# Design review: an antibody Fv against an Acrocarpospora heavy metal transport protein

The target is a heavy metal transport/detoxification protein from Acrocarpospora, or possibly one domain of it. The site spans one face of a helix, the loop that follows and the neighbouring strands.

Target sequence: MTTHAYVVQGMHCQNCVATLTGKVSQVPGVSGVDIDLPTGRMEITGADPVVDAAIRQIIEESGYTLT

Starting Fv: VH: DVKLVESGGGLVKLGGSLKLSCAASGFTFSDFYMSWVRQTPEKRLELVAVITQRGFSKYYPDTVKGRFTISRDNAQNTLYLQMSSLKSEDTALYYCARITIALGFAMDYWGQGTTLTVSS VL: DVVMTQTPLSLPVSLGDQASISCRSSQSLDDSDGYPALHWYLQKPGQSPKLLIYKISNRFSGVPDRFSGSGSGTDFTLKISRVEAEDLGVYFCSQSSVETSTFGGGTKLEIK

In silico complex, binder last:
Amino acid sequence: MTTHAYVVQGMHCQNCVATLTGKVSQVPGVSGVDIDLPTGRMEITGADPVVDAAIRQIIEESGYTLT
Amino acid sequence: DVKLVESGGGLVKLGGSLKLSCAASGFTFSDFYMSWVRQTPEKRLELVAVITQRGFSKYYPDTVKGRFTISRDNAQNTLYLQMSSLKSEDTALYYCARITIALGFAMDYWGQGTTLTVSS
Amino acid sequence: DVVMTQTPLSLPVSLGDQASISCRSSQSLDDSDGYPALHWYLQKPGQSPKLLIYKISNRFSGVPDRFSGSGSGTDFTLKISRVEAEDLGVYFCSQSSVETSTFGGGTKLEIK
């Protein structure tokens, strides 16, 4: 298991955190999701690299930006 | 083997405070969401609190929000529940439970529980 | 809040019988995002709950294949094809999401 960190821009509420967590948790191979709302840091535990592509797609489809 | 052992239960007066602990072993504690679930004297199960792997998020039902605080120490493999402003309705057996996201947020392992009794 | 209602409250059976336990949610649990998810737990006398079935129909590790779960929408069923003595206890359904879990009131499986 490996942990990947992302910085997500555009999240402004705890509902947003819970919604994104739910969507990311459905990606095959994801075993952990934790999002720090103030910094936009998202830590995901899961298998590389298929997990990374799916995560990026979900974030962009949700209307957020990755840095 | 996954093992969760709760402690810190006891008899407390109305309005009092108590802190529960849960010692975890047999798995990588910091990789999992953790929860507290209570079982009332009527045997109903009620979620009390959820905490994410690093504790970036914590969730509570309205019945305990503002009175209870879940926390974790990942270096010590320990989960906590700080309870205050206790009411008679808080009398229950308190379980520590591991949440596994890949199983649909199911509580796949539970401890043996620790009893809180709130007396008037 | 999603209210989970179980029937029957008590289910007397003979060993070897089929048993069926119903769980109904106050809101549909159908969701393309995969939550809330429907689970079943067994609590044997004097023990803590143990996960049996997760996400409607998946057996947890070590759960015998005589246990099966089914359902959709608001209606869910746990079936035991041939009840054994070790199956006795209280069965709880639940729904879980990122933020919350709610539990049914339980169904006691007991010998006639």

Binder residues are marked HC (heavy chain) or LC (light chain), and unmarked residues are the target's. Numbering is sequential along each chain and follows no antibody scheme. All structures and binding outcomes here are computed, and none is measured.

Each variant is built on and compared with the current lead, which at first is the starting Fv.

## Contacts across the strand and helix

The first variant puts alanine in place of HC Tyr33, which hydrogen-bonds to the backbone of Val33, and glutamate in place of LC Tyr35, which rests on Gly22. From what the model says, the pair likely diminishes binding severely. No reliable pose emerges. Removing the rings plausibly leaves gaps over both strand and helix, but the two effects cannot be separated.

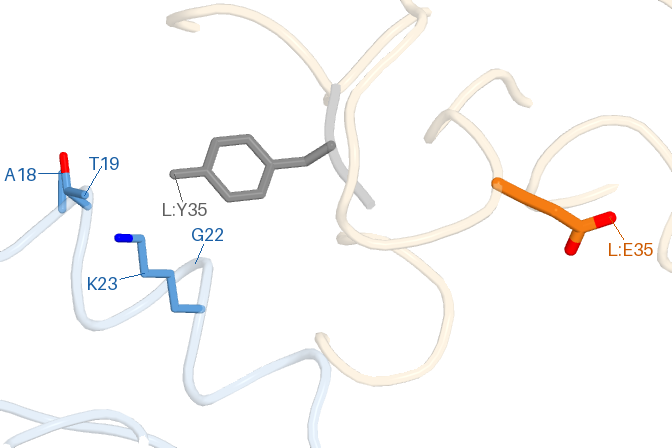
Glutamate in place of LC Tyr35, overlaid on the earlier pose near Ala18, Thr19, Gly22 and Lys23, with the old side chain gray, the new one orange and target residues blue. Dashes in these pictures mark polar contacts in a single prediction; some don't hold up in repeat predictions, and the text doesn't count them.

The binder is next changed by isoleucine in place of HC Ser57, a CDR-H2 residue that grazes Gln14, Val17, Asp34 and Ile35. What follows for predicted binding is heavy impairment. The complex cannot be modelled with confidence. A branched hydrocarbon may fit poorly among polar groups that need hydrogen-bond partners.

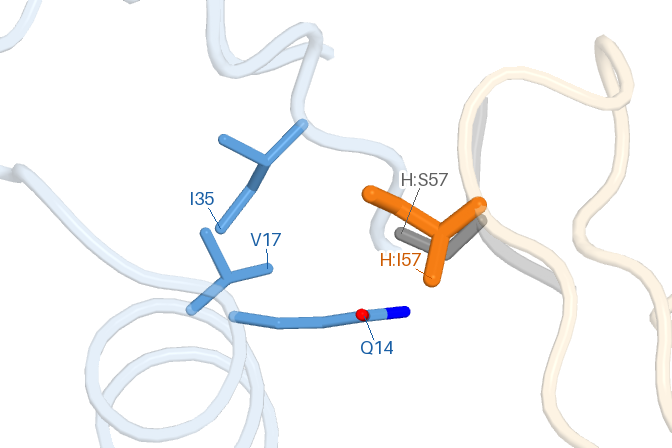
Isoleucine in place of HC Ser57, near Gln14, Val17 and Ile35.

Another variant has arginine in place of HC Tyr33, the partner of the Val33 backbone, and histidine in place of HC Phe105, which lies against Ser25. With these mutations, the modelled association seems to hold, and the lead stays as it is. HC Arg33 keeps the backbone hydrogen bond and HC His105 forms one to Ser25. Each appears to offer a workable substitute for the old contact.

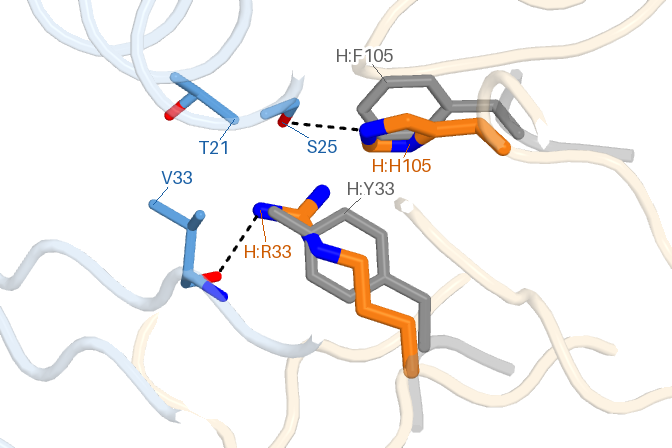
Arginine in place of HC Tyr33 and histidine in place of HC Phe105, with Thr21, Ser25 and Val33.

In CDR-H3, serine goes in place of HC Ala102, which has no steady target contact, and tyrosine in place of HC Phe105, beside Ser25. The prediction suggests much poorer binding. There is no dependable pose to explain why two added hydroxyls cost so much, or which one matters.

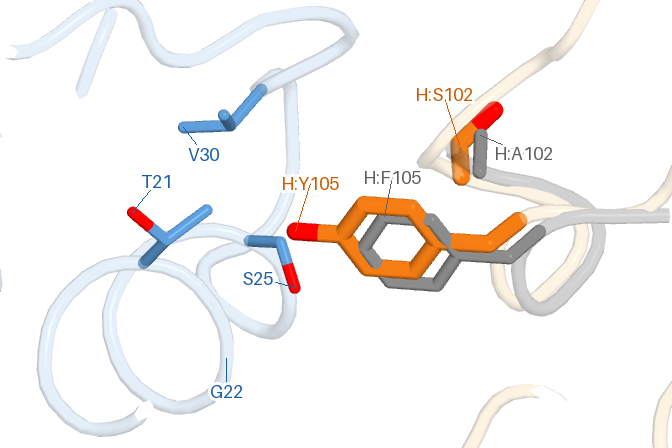
Tyrosine in place of HC Phe105 and serine in place of HC Ala102, near Thr21, Gly22, Ser25 and Val30.

Proline in place of LC Tyr35 alters the CDR-L1 residue lying over Gly22. Predicted affinity for the target worsens sharply. The model finds no convincing placement. Glycine leaves a flat patch on a helix that a ring can cover, and proline probably gives up that cover while also constraining the loop.

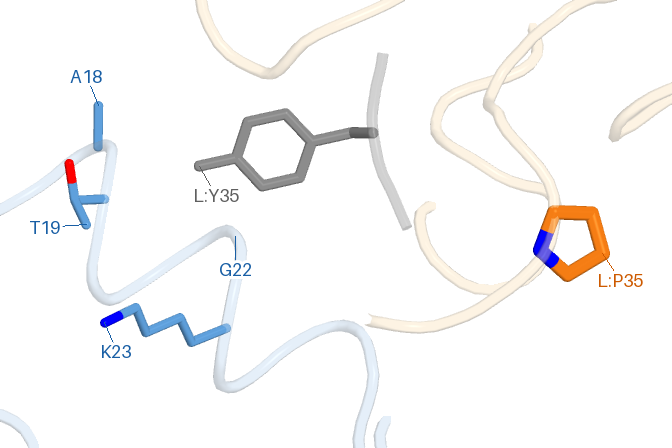
Proline in place of LC Tyr35, overlaid on the earlier pose near Ala18, Thr19, Gly22 and Lys23.

The next mutation is tryptophan in place of HC Tyr59, which only brushes Val17 and Ala18. Engineered into the current lead, it is expected to loosen binding greatly. No trustworthy pose results. The old contacts are too light to explain this, though the wider indole may lack room beside the helix.

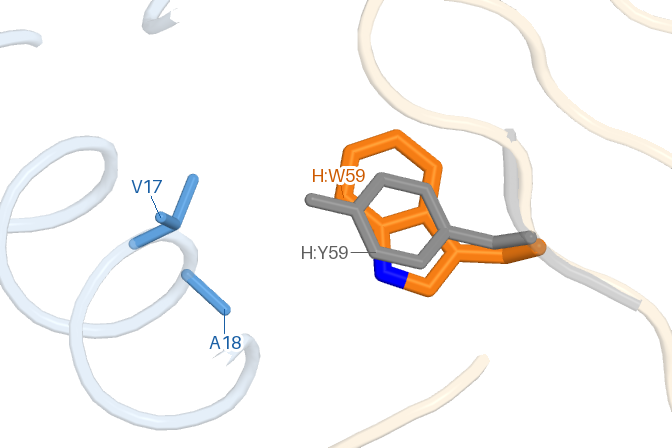
Tryptophan in place of HC Tyr59, overlaid on the earlier pose near Val17 and Ala18.

Tyrosine in place of HC Asp31, in faint contact with the target's Ser31, comes with histidine in place of HC Thr52, which packs against and hydrogen-bonds to Asp34. The model says these likely diminish binding by a wide margin. The docking is uncertain. Crowding at Asp34 is a plausible cause, but either mutation could be responsible.

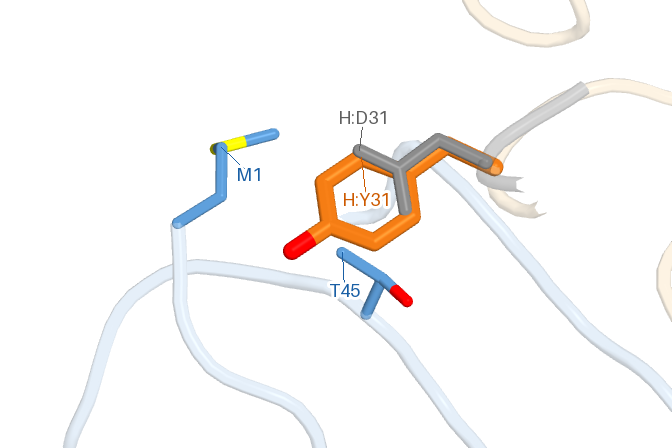
Tyrosine in place of HC Asp31, overlaid on the earlier pose near Met1 and Thr45.

## CDR-L1 on the helix, CDR-H1 and CDR-H2 on the strand

The binder now receives glutamate in place of LC Asp33, which lies against Lys23 and makes a backbone hydrogen bond with Gln26. The predicted result is enhanced binding, and this variant becomes the current lead. LC Glu33 itself only skims Thr19, while LC Tyr35 gains packing on Lys23 and HC Ile101 on Ser31. The charge is unchanged, so the benefit may come from a resettling of the interface.

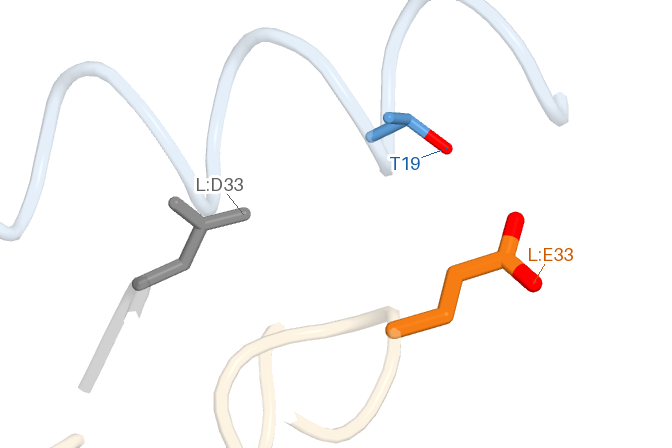
Glutamate in place of LC Asp33 near Thr19, with the previous binder overlaid on the variant's pose.

The next variant carries tryptophan in place of HC Tyr33, bonded to the Val33 backbone, and asparagine in place of HC Ser57, which in this lead hydrogen-bonds to Gln14. With both, the modelled association seems to improve, and both enter the current lead.

HC Trp33 keeps the backbone bond and adds packing on Thr21. HC Asn57 hydrogen-bonds to Asp34 and the Ile35 backbone, and the HC Gly55 backbone also engages Asp34, although HC Tyr59 loses a bond to Gln14. An amide can serve these polar groups as isoleucine cannot, and an indole offers both a donor and a broad surface. Either mutation, or both, may account for the gain.

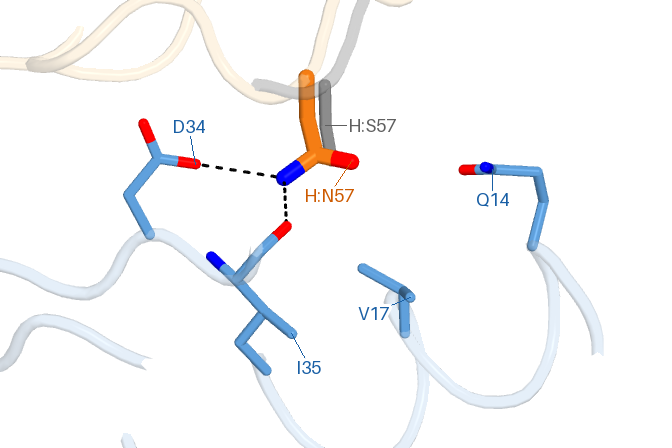
Asparagine in place of HC Ser57, with Gln14, Val17, Asp34 and Ile35.

## CDR-H2 around Asp34 and its companion contacts

Glycine in place of HC Phe56 removes a ring that spans Asp34, Ile35, Asp36 and Glu43, from a residue whose backbone bonds to Asp34. The calculation suggests far poorer binding. It yields no settled pose. Lost packing and a more flexible turn could both contribute.

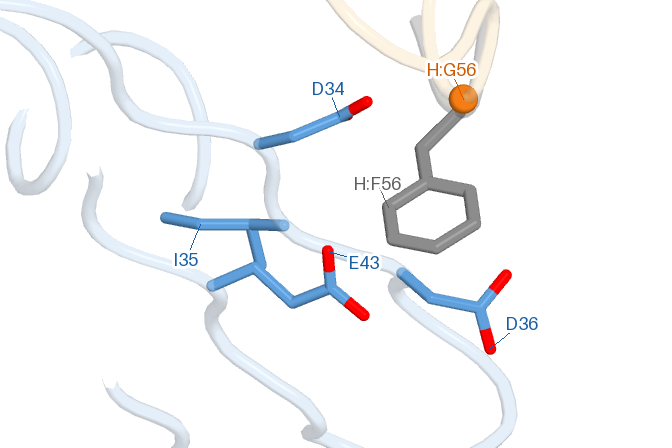
Glycine in place of HC Phe56, near Asp34, Ile35, Asp36 and Glu43.

Leucine in place of HC Gln53, which sits on Gly32 and Val33, is paired with aspartate in place of LC Glu99, which touches Ala18. Predicted affinity worsens, and neither is kept. HC Leu53 retains the packing and also reaches Asp34, but the shorter LC Asp99 makes no steady contact and LC Tyr35 slips off Lys23 and Gln26. The losses along the helix may outweigh new contacts elsewhere.

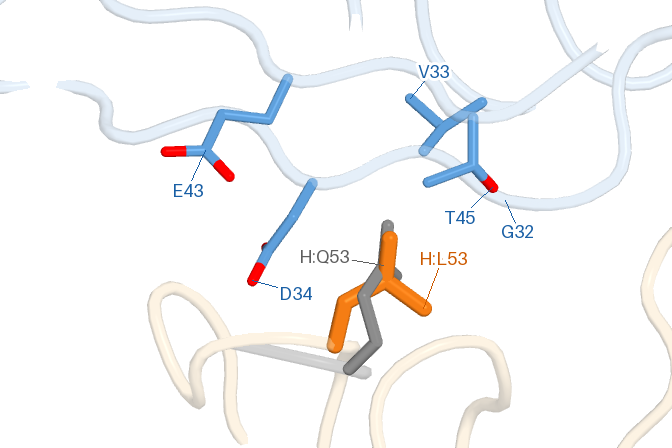
Leucine in place of HC Gln53, with Gly32, Val33, Asp34, Glu43 and Thr45.

Aspartate in place of HC Gly55, whose backbone bonds to Asp34, is combined with phenylalanine in place of LC Tyr35, now covering Gly22, Lys23 and Gln26. Introduced into the current lead, the pair is predicted to loosen binding drastically. No credible complex is obtained. A carboxylate next to Asp34 could be repelled or distort the turn, though the missing tyrosine hydroxyl may matter too.

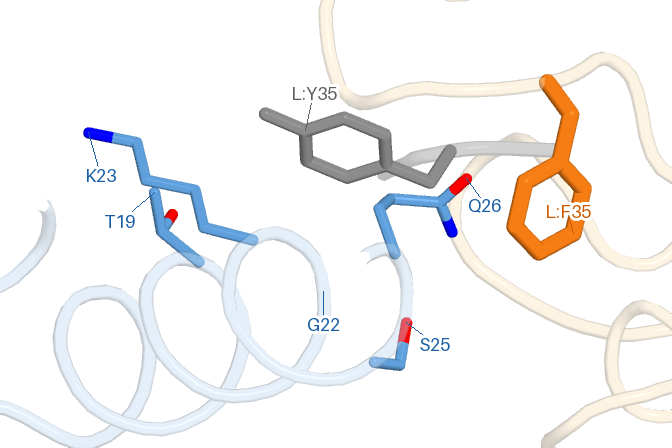
Phenylalanine in place of LC Tyr35, overlaid on the earlier pose near Gly22, Lys23, Ser25 and Gln26.

Arginine in place of HC Phe56, the ring over Asp34 to Asp36 and Glu43, comes with histidine in place of LC Tyr35, on Gly22, Lys23 and Gln26. According to the model, they likely diminish binding steeply. LC His35 keeps the same helix contacts. HC Arg56 forms a salt bridge with Glu43 but approaches the like-charged Arg41 and leaves Ile35, which makes it the likelier cause.

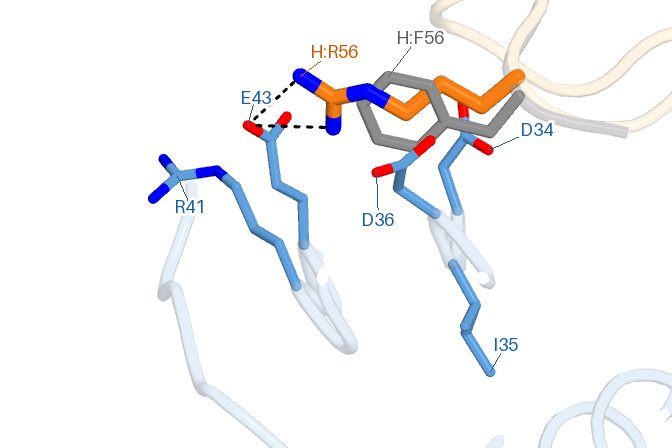
Arginine in place of HC Phe56, with Asp34, Ile35, Asp36, Arg41 and Glu43.

The binder is then changed by tyrosine in place of HC Phe56, on the same stretch of strand. No net effect on binding is predicted, so the lead keeps phenylalanine. HC Tyr56 preserves the packing and adds a hydrogen bond to Glu43, while LC Tyr35 loses contact with Lys23 and Gln26. The shared six-membered ring seems to do the useful work.

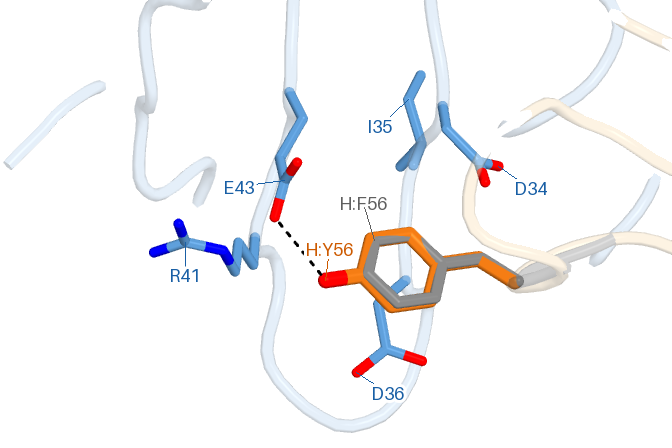
Tyrosine in place of HC Phe56, with Asp34, Ile35, Asp36, Arg41 and Glu43.

Histidine in place of HC Phe56 sets a different ring against Asp34, Ile35, Asp36 and Glu43. The modelled association seems to deteriorate badly. The binder finds no well-defined position. Imidazole is smaller and more polar, so aromaticity alone appears insufficient here.

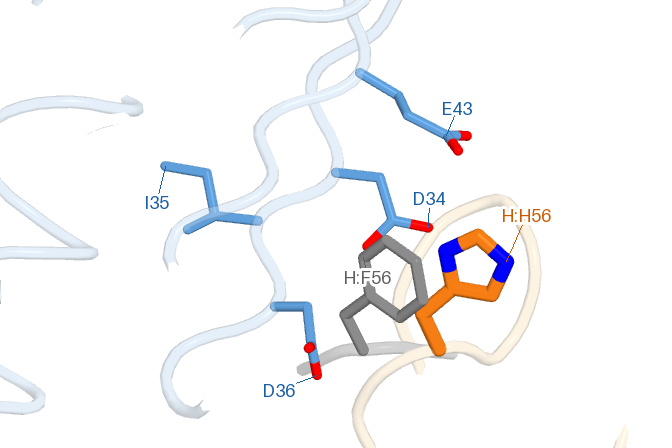
Histidine in place of HC Phe56, near Asp34, Ile35, Asp36 and Glu43.

Arginine in place of HC Phe56 now appears alone, against the same strand residues. The prediction suggests much poorer binding, so this mutation is enough for a large loss without LC His35. HC Arg56 keeps the ring's neighbours and pairs with Glu43, but again sits near Arg41, and HC Arg54 stops packing on Glu43. The patch looks acidic, yet repulsion and competition between the binder's arginines probably undo the attraction.

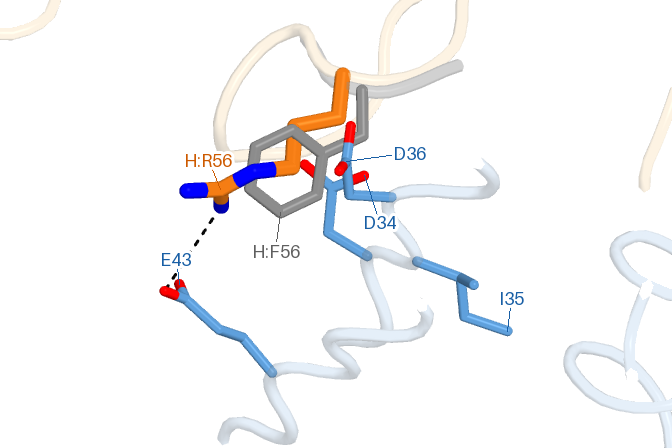
Arginine alone in place of HC Phe56, with Asp34, Ile35, Asp36 and Glu43.

## CDR-H3 between helix and strand

Valine in place of HC Ile101, which packs against Ser31, Gly32 and Val33, comes with valine in place of LC Gly34, which has no steady contact. Predicted affinity improves, and the current lead takes both.

HC Val101 nestles against Ser25, Val30, Ser31 and Gly32, and forms a backbone-to-backbone hydrogen bond with Ser31. HC Asp31 gains backbone hydrogen bonds with Ser31 and Thr45, while LC Val34 merely grazes Ala18. A shorter side chain may let CDR-H3 approach more closely, although neither mutation is tested alone.

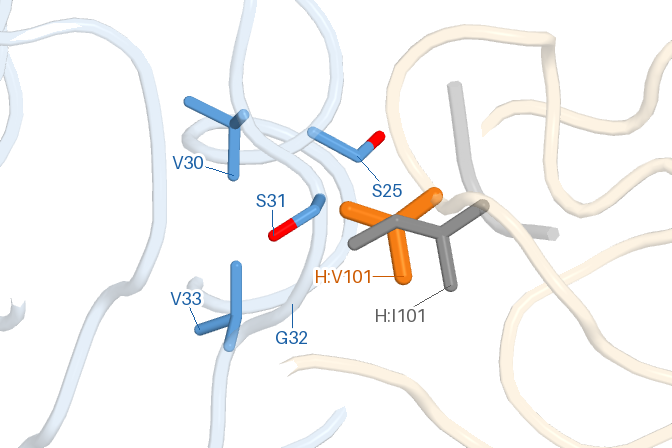
Valine in place of HC Ile101, with Ser25, Val30, Ser31, Gly32 and Val33.

Histidine in place of HC Val101 alters the residue tucked against Ser25 and Val30 to Gly32. Built into the current lead, it is expected to loosen binding, and valine stays. HC His101 hydrogen-bonds to Ser25, but the backbone bond to Ser31 disappears. So do bonds from HC Ala102 to Val30, HC Asp31 to Ser31 and HC Gln53 to Val33. The larger ring probably holds the loops away from the target's main chain.

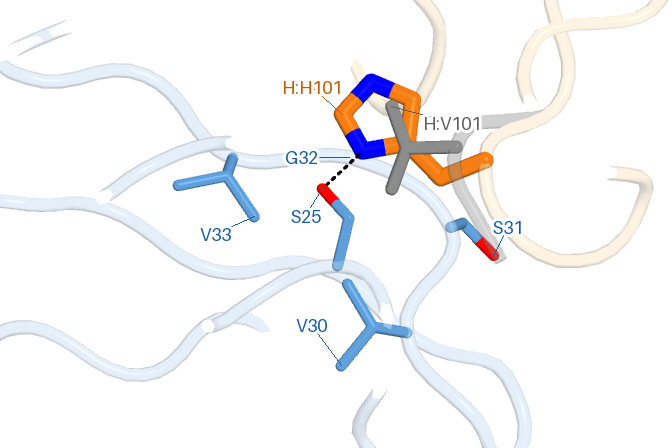
Histidine in place of HC Val101, with Ser25, Val30, Ser31, Gly32 and Val33.

## What the target wants from a binder

The best design carries HC Trp33, HC Asn57, HC Val101, LC Glu33 and LC Val34. Its interface is modelled confidently, and its predicted binding is far better than that of the starting Fv.

Final Fv: VH: DVKLVESGGGLVKLGGSLKLSCAASGFTFSDFWMSWVRQTPEKRLELVAVITQRGFNKYYPDTVKGRFTISRDNAQNTLYLQMSSLKSEDTALYYCARITVALGFAMDYWGQGTTLTVSS VL: DVVMTQTPLSLPVSLGDQASISCRSSQSLDDSEVYPALHWYLQKPGQSPKLLIYKISNRFSGVPDRFSGSGSGTDFTLKISRVEAEDLGVYFCSQSSVETSTFGGGTKLEIK

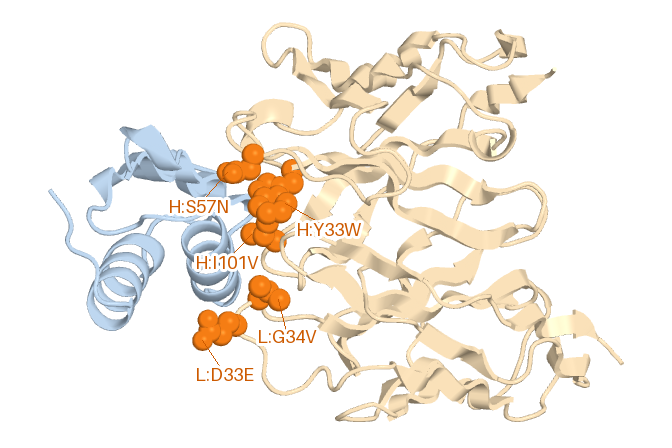
The whole final complex, with the target pale blue, the binder pale orange and side chains that differ from the start as orange spheres.

The predictions favor a binder that hydrogen-bonds to the exposed main chain from Val30 to Ile35 and surrounds Asp34 with donors. HC Thr52, HC Asn57 and the backbone of HC Arg54 to HC Phe56 serve Asp34, while HC Arg54 pairs with Glu43. HC position 33 suits a large donor that reaches the Val33 backbone, position 56 a phenylalanine or tyrosine ring, position 57 a small polar side chain, and position 101 a compact aliphatic one.

On the helix, they favor keeping LC Tyr35 over Gly22, Lys23 and Gln26, with glutamate at LC position 33. HC Phe105 and LC Val98 complete the packing around Ala18, Thr21 and Ser25.

They disfavor glycine, histidine or arginine at HC position 56, isoleucine at 57, tryptophan at 59, histidine at 101 and proline at LC position 35. Mutations at HC positions 31, 52, 53, 55 and 102 and LC position 99 lose ground only in pairs, so those warnings are less certain. An added hydrogen bond or salt bridge is not expected to help here if it costs ring packing or close backbone contact.